The target is a possible endoribonuclease from Actinomycetes.

Target sequence: MIKRWNPSGVAAPAGRYSHLASVPADHGVVFLSGQIGAREDGSLAGPDAEAQTRQAFTNIAVLLDSLGAGPRSVVKLFTLVAGTEHLDGFRSALREVFDDWYPDGDWPAQSLAVVAALATPELAVEVEAVAAVPR

Starting minibinder sequence: GKRVEVRALPANNGSAVDVYRFRDEDGETYYVVEQNGRFSVRDDDFMDLAVNLTLEEAAEIVAELGDWDDVEELLREAVEEARR

Co-folded model of the target and the binder:
């Protein structure tokens, strides 16, 4: 089973994440490319981070489903937010997604950075996932 | 005040951090996070509102924020349950 936990000796996580997530010996590691808030047809889900974050996670769910996996298979997330003005929208969407995906609060490990820009100016967020999938 | 429920959000066993979610019937939510006998209160975005608290201080803040009764009793019971 994938384990997620917070050992002693470091401050409690400052957000919805765990300090550690492990990949069991009977699992393989799959890297998902960073997902932006683009729909299947390439259009953006909306101009703001809230809409783009929901879509980015929808895309991750589709990719996980293609592996026969789901949210519990995610061990690590990397989040890039294009400007501090987008943090509130990102957090609002993350809360909604994580209440659904991790109702027991067993959140994956995560890093978040605010960057000056993503690949194009209309992109507000990009979320990269690493999954553990049974062999 | 409104009826509030507390739920311990269990991580995997072996975690040194405990999280207690307080949520009322309208969905108003605050969290209490505990590590090494010290408590913090967080909002619904999981952002710190107050840190380095006793159990009693954390419960008082949550009760005031949510306008809820019996928060200290609920928190104490949840902490005892989590430690079994």
């Amino acid at each position: 089973m994938i384990k997620r936990w917070n050992p002693s000796g470091v401050a409690a996580p400052a957000g919805r994440y765990s300090h550690l997530a492990s990949v069991p010996a009977d699992h393989g590691v799959v890297f998902l490319s960073g997902q932006i808030g683009a729909r299947e047809d390439g259009s953006l889900a909306g101009p703001d981070a809230e809409a783009q974050t929901r879509q980015a996670f929808t895309n991750i769910a589709v990719l996980l489903d293609s592996l026969g996996a789901g949210p519990r298979s995610v061990v690590k997330l990397f989040t890039l937010v294009a400007g501090t003005e987008h943090l509130d929208g990102f957090r609002s969407a993350l809360r909604e997604v994580f209440d659904d995906w991790y109702p027991d609060g067993d959140w994956p490990a995560q890093s978040l950075a605010v960057v000056a820009a993503l690949a194009t100016p209309e992109l507000a967020v990009e979320v990269e996932a690493v999954a553990a999938v049974p062999r | 005040g409104k009826r509030v429920e507390v739920r311990a959000l269990p991580a995997n066993n072996g975690s040194a951090v405990d999280v207690y979610r307080f949520r009322d019937e309208d969905g108003e939510t605050y969290y209490v996070v505990e590590q090494n006998g010290r408590f913090s209160v967080r909002d619904d975005d999981f952002m710190d509102l107050a840190v380095n608290l006793t159990l009693e201080e954390a419960a008082e803040i949550v009760a005031e924020l949510g306008d809820w009764d019996d928060v200290e009793e609920l928190l104490r019971e949840a902490v005892e349950e989590a430690r079994r």

Every structure and binding outcome described here comes from computation, not from experiment.

## Design 1: p.Asp44Asn

Problem: Binder loop residue Asp44 forms a salt bridge with target Arg95, and its backbone hydrogen-bonds to target Arg16. What happens when p.Asp44Asn removes its charge?

Solution: Predicted binding is about the same, so the starting design remains the current lead. Asn44 loses the salt bridge but keeps the backbone bond and still rests against Arg95, suggesting that this charge is dispensable.

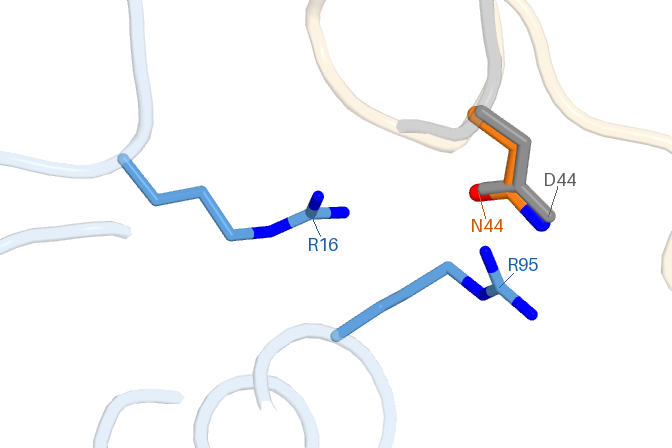
The change p.Asp44Asn, with the old side chain in gray, the new one in orange, and target Arg16 and Arg95 in blue. These views use one predicted model apiece and draw its polar contacts as dashes; the description keeps to bonds found in a majority of the models.

## Design 2: p.Ala16Met

Problem: Binder Ala16, in a loop, shares a backbone hydrogen bond with target Asn6 and lies against target Pro7 and Ser8. How does the longer side chain of p.Ala16Met fare?

Solution: The design is predicted to bind far more weakly and is dropped. It has no reliable modelled placement on the target, so the contacts cannot tell us why.

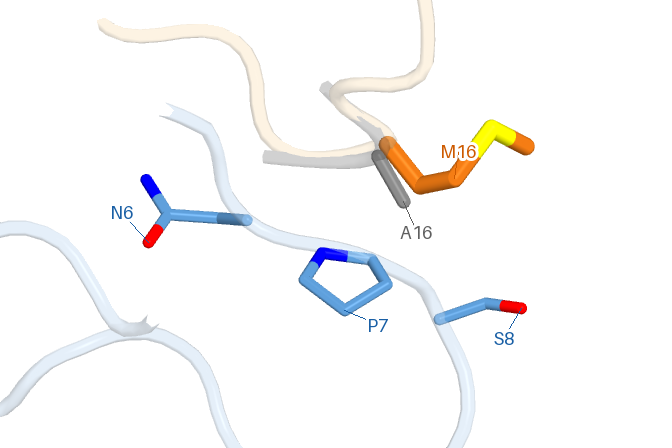
The change p.Ala16Met with target Asn6, Pro7 and Ser8.

## Design 3: p.Ala16Gly and p.Arg21Tyr

Problem: Here p.Ala16Gly removes the binder's methyl group beside target Pro7 and Ser8, while p.Arg21Tyr replaces a second-strand arginine that grazes target Pro103. What does the pair do?

Solution: By the model, binding becomes much less likely, and the current lead stays. No dependable complex emerges. Glycine may loosen the loop, but its effect cannot be separated from the tyrosine's.

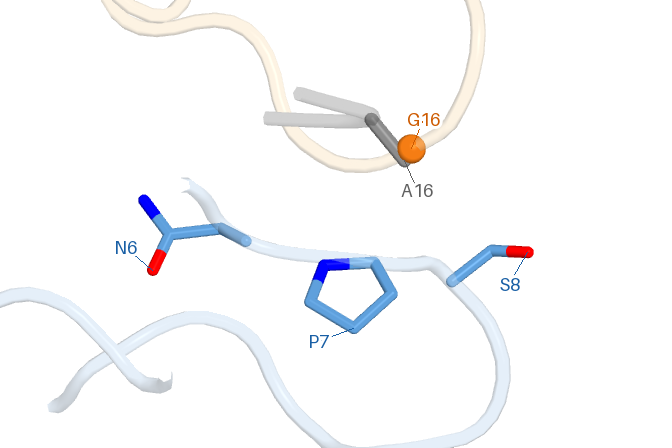
The change p.Ala16Gly with target Asn6, Pro7 and Ser8.

## Design 4: p.Gly14Ile and p.Arg21Phe

Problem: Binder loop residue Gly14 only brushes target Trp5, as binder Arg21 does target Pro103. What follows when p.Gly14Ile and p.Arg21Phe make both positions hydrophobic?

Solution: Together they are expected to hurt, and neither is kept. The binder's placement is uncertain. Isoleucine might resist a turn that glycine allows, though either change could be responsible.

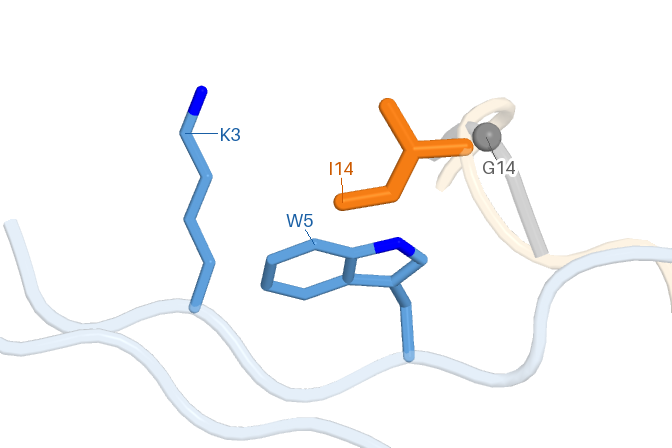
The change p.Gly14Ile with target Lys3 and Trp5.

## Design 5: p.Asn12Asp

Problem: Binder loop residue Asn12 touches target Lys3 and Arg4 and hydrogen-bonds to the latter's backbone. How does p.Asn12Asp, a negative charge beside these basic residues, affect binding?

Solution: The prediction hardly moves, and the current lead stands. Asp12 touches both residues and still bonds to the Arg4 backbone, but the bond between the two backbones goes, along with some nearby packing. No salt bridge forms, which may explain the lack of gain.

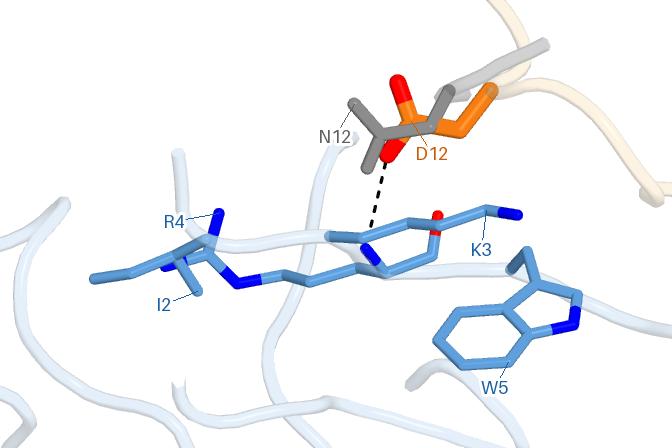
The change p.Asn12Asp with target Ile2, Lys3, Arg4 and Trp5.

## Design 6: p.Asn13Pro

Problem: Next in the binder loop, Asn13 scarcely reaches target Lys3. What is the effect of p.Asn13Pro?

Solution: This design is predicted to bind more tightly and becomes the current lead. The backbone of binder Pro13 hydrogen-bonds to Lys3, although packing against target Trp5, Pro7 and Gly105 is lost elsewhere. Proline's ring restricts the backbone and may hold its carbonyl ready for that bond.

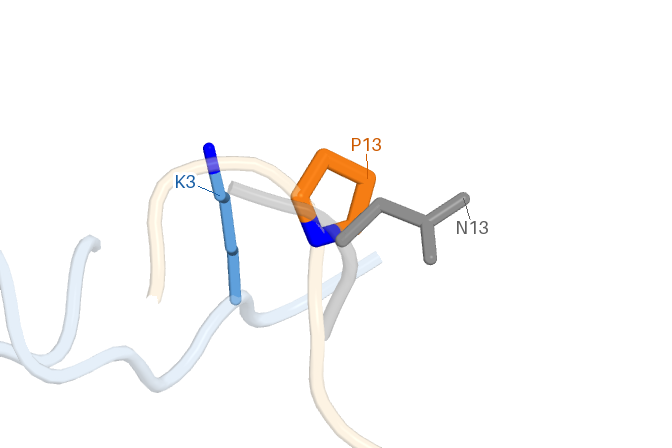
The change p.Asn13Pro with target Lys3.

## Design 7: p.Ala16Pro

Problem: In the current lead, binder Ala16 pairs its backbone with target Asn6 and touches target Ser8. What if p.Ala16Pro puts another proline in this loop?

Solution: Much weaker binding is predicted, so alanine stays. The model finds no convincing arrangement. Proline lacks an amide hydrogen and could disrupt the pairing with Asn6, although that would not explain the methionine result.

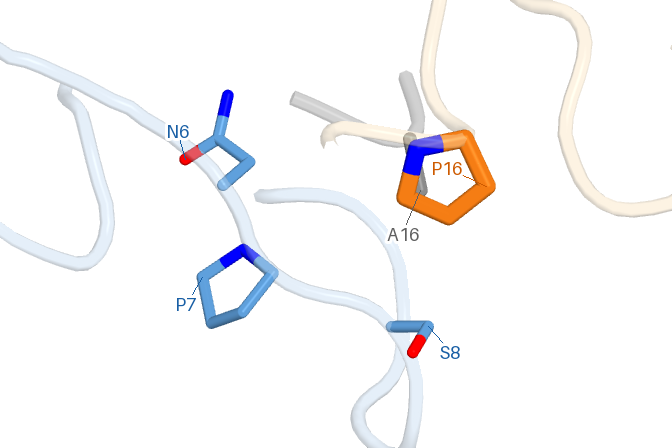
The change p.Ala16Pro with target Asn6, Pro7 and Ser8.

## Design 8: p.Arg42Ile

Problem: Arg42, on the binder's fourth strand, hydrogen-bonds to the backbone of target Pro13. How does the nonpolar replacement p.Arg42Ile compare?

Solution: It is expected to hurt and is set aside. Ile42 nestles against target Ala14, Gly15 and Trp107, but the Pro13 bond disappears and other contacts shift, with binder Tyr31 losing its bond to target Arg16. The added packing apparently cannot replace a polar anchor.

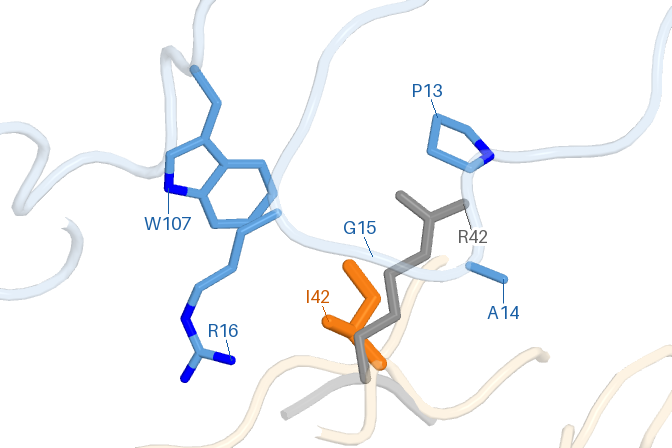
The change p.Arg42Ile, with the old binder laid onto the new pose, and target Pro13 through Arg16 and Trp107.

## Design 9: p.Ala16Tyr and p.Arg21Phe

Problem: Binder Ala16 meets target Asn6 and Ser8, and binder Arg21 skims target Pro103. What do the aromatic rings of p.Ala16Tyr and p.Arg21Phe bring?

Solution: The model makes this design less likely to bind, and the current lead holds. Tyr16 keeps alanine's contacts and adds target Pro7, Phe21 finds no lasting partner, and binder Arg7 loses its bond to Pro103. The cost cannot be assigned to either change alone.

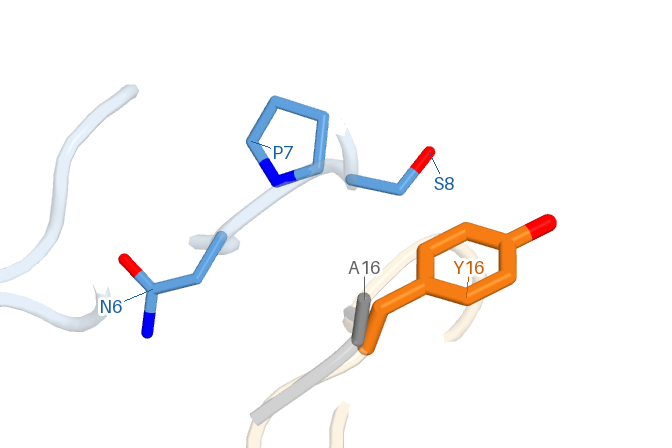
The change p.Ala16Tyr with target Asn6, Pro7 and Ser8.

## Design 10: p.Val19Arg and p.Glu28Asp

Problem: Neither Val19, on the binder's second strand, nor Glu28, on its third, consistently touches the target. What comes of p.Val19Arg with p.Glu28Asp?

Solution: Tighter binding is predicted, and both changes join the current lead. Arg19 lies against target Gly105 and hydrogen-bonds to its backbone, while Asp28 makes no stable contact. The longer reach at position 19 is a plausible cause, but neither change is tested alone.

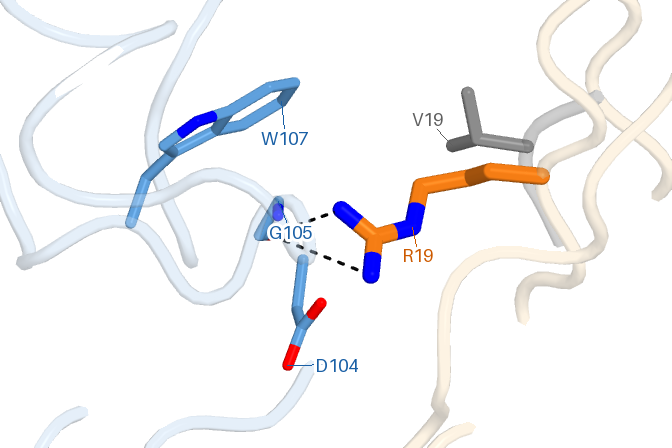
The change p.Val19Arg with target Asp104, Gly105 and Trp107.

## Design 11: p.Arg7Val

Problem: Arg7, on the binder's first strand, forms a salt bridge with target Asp104 and hydrogen-bonds to the backbone of target Pro103. What does p.Arg7Val do?

Solution: Modelled binding stays about level, and the current lead keeps arginine. Val7 has no persistent contact with the target, so the arginine's interactions seem to add little overall, perhaps because water competes for the same groups.

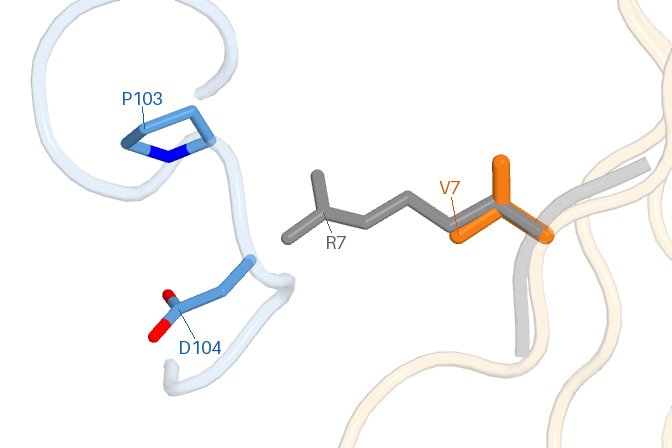
The change p.Arg7Val with target Pro103 and Asp104.

## Design 12: p.Asp45Glu

Problem: Binder loop residue Asp45 forms a salt bridge with target Arg95. What happens when p.Asp45Glu lengthens the side chain and keeps its charge?

Solution: The change is expected to hurt badly and is dropped. Glu45 retains the salt bridge, so the contacts do not explain the loss. Possibly the shorter aspartate supports this loop's shape better.

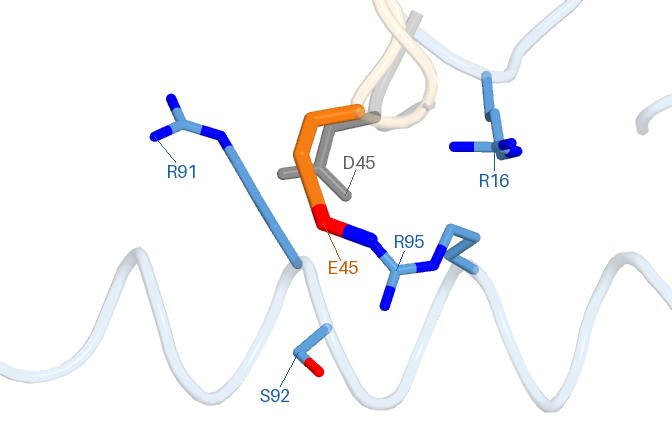
The change p.Asp45Glu with target Arg16, Arg91, Ser92 and Arg95.

## Design 13: p.Arg19Ile

Problem: Binder Arg19 touches target Gly105 and bonds to its backbone. How does a branched hydrocarbon, through p.Arg19Ile, fare here?

Solution: The design is about as likely to bind, by the model, and Arg19 stays. Ile19 leans on target Trp107 instead, and binder Phe46 regains contact with target Arg16. Arginine and isoleucine both reach the target where valine does not, so contact may matter more than charge, although binder Asp28 could also underlie the earlier gain.

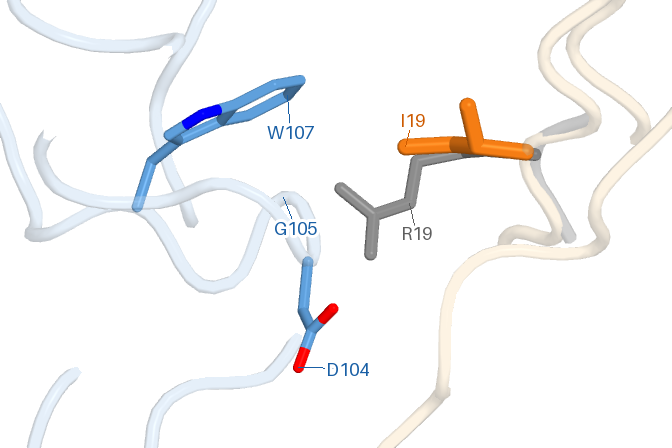
The change p.Arg19Ile with target Asp104, Gly105 and Trp107.

## Design 14: p.Ala16Ser and p.Tyr31Gln

Problem: Binder Ala16 adjoins target Asn6 and Ser8, while Tyr31, on the binder's third strand, hydrogen-bonds to target Arg16. What results from p.Ala16Ser with p.Tyr31Gln?

Solution: Predicted binding falls sharply, and neither change is carried forward. Without a trustworthy complex, the cause remains open, though the result fits the earlier sensitivity of binder position 16.

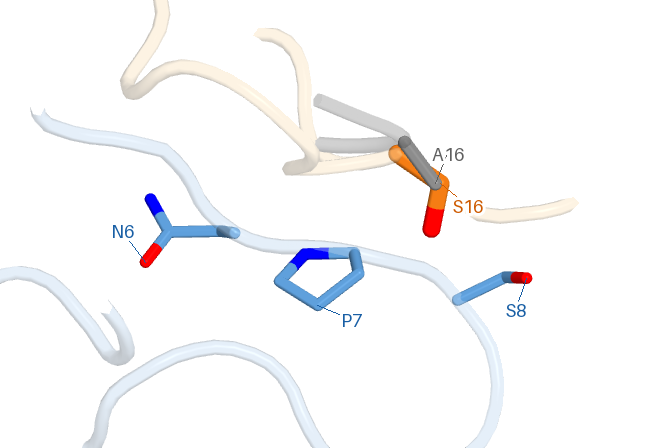
The change p.Ala16Ser, with the variant laid onto the earlier design's pose, and target Asn6, Pro7 and Ser8.

## Design 15: p.Asp48Pro

Problem: Binder loop residue Asp48 has no regular partner on the target. What is the effect of p.Asp48Pro?

Solution: It is expected to help, and this design becomes the current lead. Pro48 sits against target Ala14. Binder Asp45 gains a backbone pairing with target Arg16 and contact with target Arg91, although binder Tyr31 loses its bond to Arg16. Proline probably supplies nonpolar surface while steadying the loop.

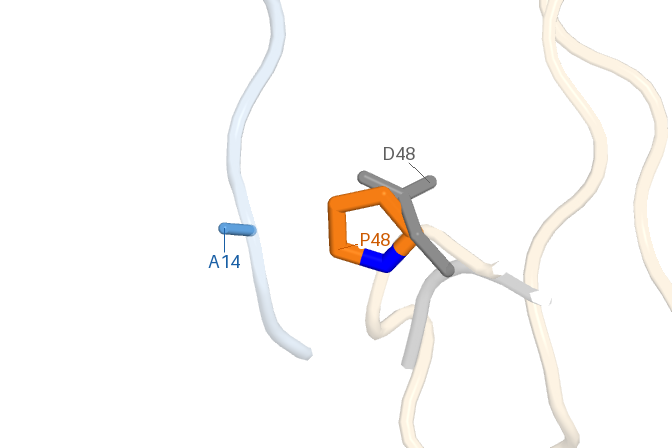
The change p.Asp48Pro with target Ala14.

## Design 16: p.Pro10Asp

Problem: Binder loop residue Pro10 rests against target Asp104. How does p.Pro10Asp alter the prediction?

Solution: The design is predicted to bind more weakly, so proline remains. Asp10 still touches Asp104, bringing like charges together, and binder Asn12 loses its packing against target Lys3. Repulsion, a looser loop or both may outweigh the contacts gained elsewhere.

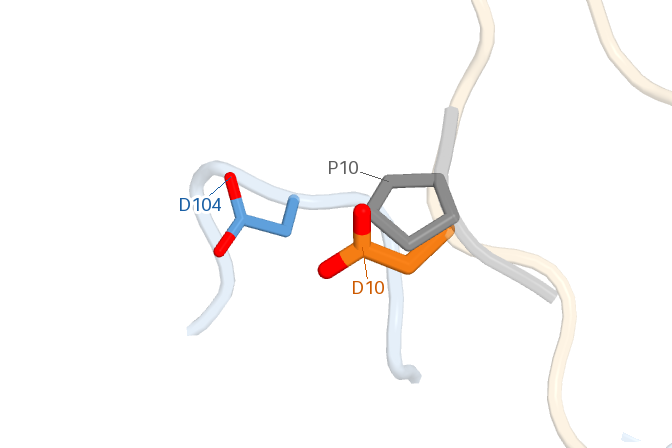
The change p.Pro10Asp with target Asp104.

## Design 17: p.Phe46Leu and p.Met47Thr

Problem: Binder loop residue Phe46 contacts target Gly15, Arg16 and Trp107 and pairs its backbone with Gly15. Its neighbor Met47 just brushes target Ala14 and Gly15. What do p.Phe46Leu and p.Met47Thr do together?

Solution: They make little difference to predicted binding, and the current lead is unchanged. Leu46 touches the same residues without the backbone bond, and Thr47 grazes Ala14. An aromatic ring seems unnecessary, at least in this combination.

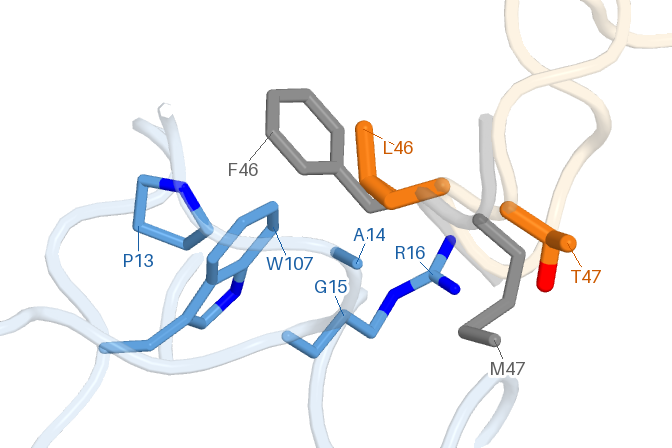
The changes p.Phe46Leu and p.Met47Thr with target Pro13 through Arg16 and Trp107.

## Design 18: p.Asn12Arg and p.Phe46Tyr

Problem: Binder Asn12 touches target Lys3 and bonds to the backbone of target Arg4, while binder Phe46 lies against target Gly15, Arg16 and Trp107. What follows from p.Asn12Arg with p.Phe46Tyr?

Solution: By the model, the design is far less likely to bind, and it is discarded. Arg12 trades asparagine's partners for a hydrogen bond to target Ser18 and a salt bridge with target Asp106. Tyr46 no longer presses against Arg16, and binder Asp45 loses its backbone pairing there. Either the redirected arginine or the added hydroxyl could be responsible.

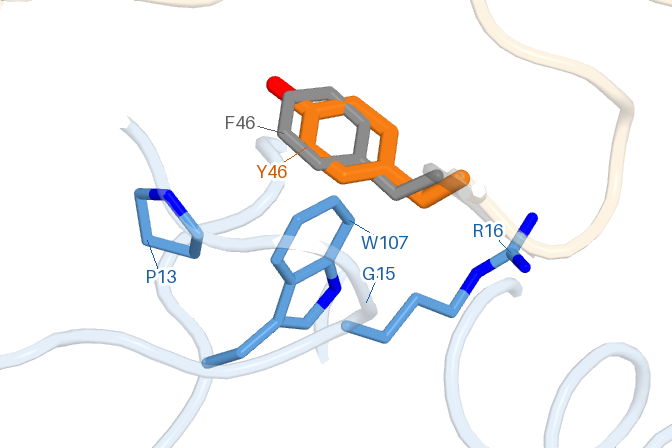
The change p.Phe46Tyr with target Pro13, Gly15, Arg16 and Trp107.

## Design 19: p.Pro10Tyr and p.Ala16Ile

Problem: Binder Pro10 touches target Asp104, and binder Ala16 meets target Asn6 and Ser8. What happens when p.Pro10Tyr and p.Ala16Ile enlarge both?

Solution: Far weaker binding is predicted, and neither is kept. Tyr10 adds a backbone bond with Asp104 and contact with target Asp106, while Ile16 adds target Pro7. However, binder Asp45 loses its backbone bond to target Arg16 and its packing against target Arg95. The local gains may come at the expense of fit elsewhere.

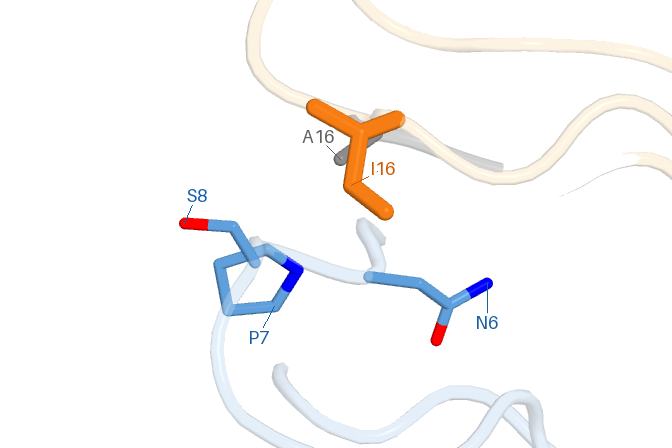
The change p.Ala16Ile with target Asn6, Pro7 and Ser8.

## What the predictions favor

The best overall is Design 15, which carries p.Asn13Pro, p.Val19Arg, p.Glu28Asp and p.Asp48Pro. It is predicted to bind far more tightly than the starting design, with a confidently modelled interface.

Its sequence: GKRVEVRALPANPGSAVDRYRFRDEDGDTYYVVEQNGRFSVRDDDFMPLAVNLTLEEAAEIVAELGDWDDVEELLREAVEEARR

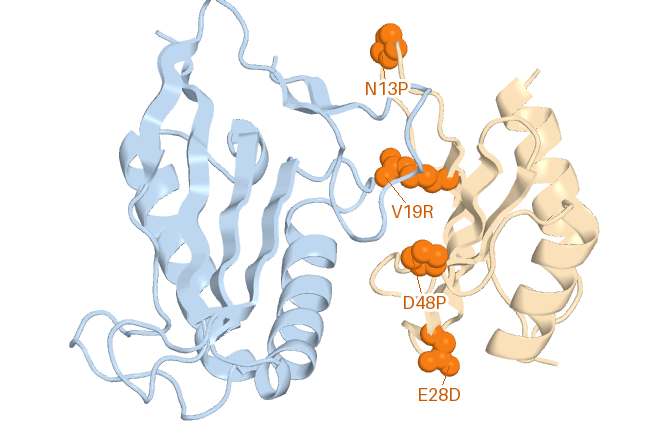
The whole final complex, with the target in pale blue, the binder in pale orange and the side chains that differ from the start as orange spheres.

The predictions favor a binder that hydrogen-bonds to the target's exposed backbone. Binder Asn12, Ser15 and Ala16 hold target Arg4 and Asn6, binder Gln35 holds target Val10 and Ala12, and binder Arg42 holds target Pro13. Binder residues 44 to 46 continue along target Gly15 and Arg16, also meeting target Arg95 and Trp107.

On the binder, the model favors proline at 13 and 48, probably for loop shape, and retaining Pro10, Ala16, Arg42 and Asp45. Position 19 accepts arginine or isoleucine, both tested alongside Asp28. Position 46 suits a nonpolar side chain, either phenylalanine or, with Thr47, leucine. The salt bridges from binder positions 7 and 44 each appear optional.

The predictions argue most consistently against replacing binder Ala16: every design that does so fares worse, whatever the new residue's size, though only methionine and proline are tested alone. They also disfavor aspartate at binder position 10 beside target Asp104, isoleucine at binder position 42, glutamate at 45, and the combination of p.Asn12Arg with p.Phe46Tyr.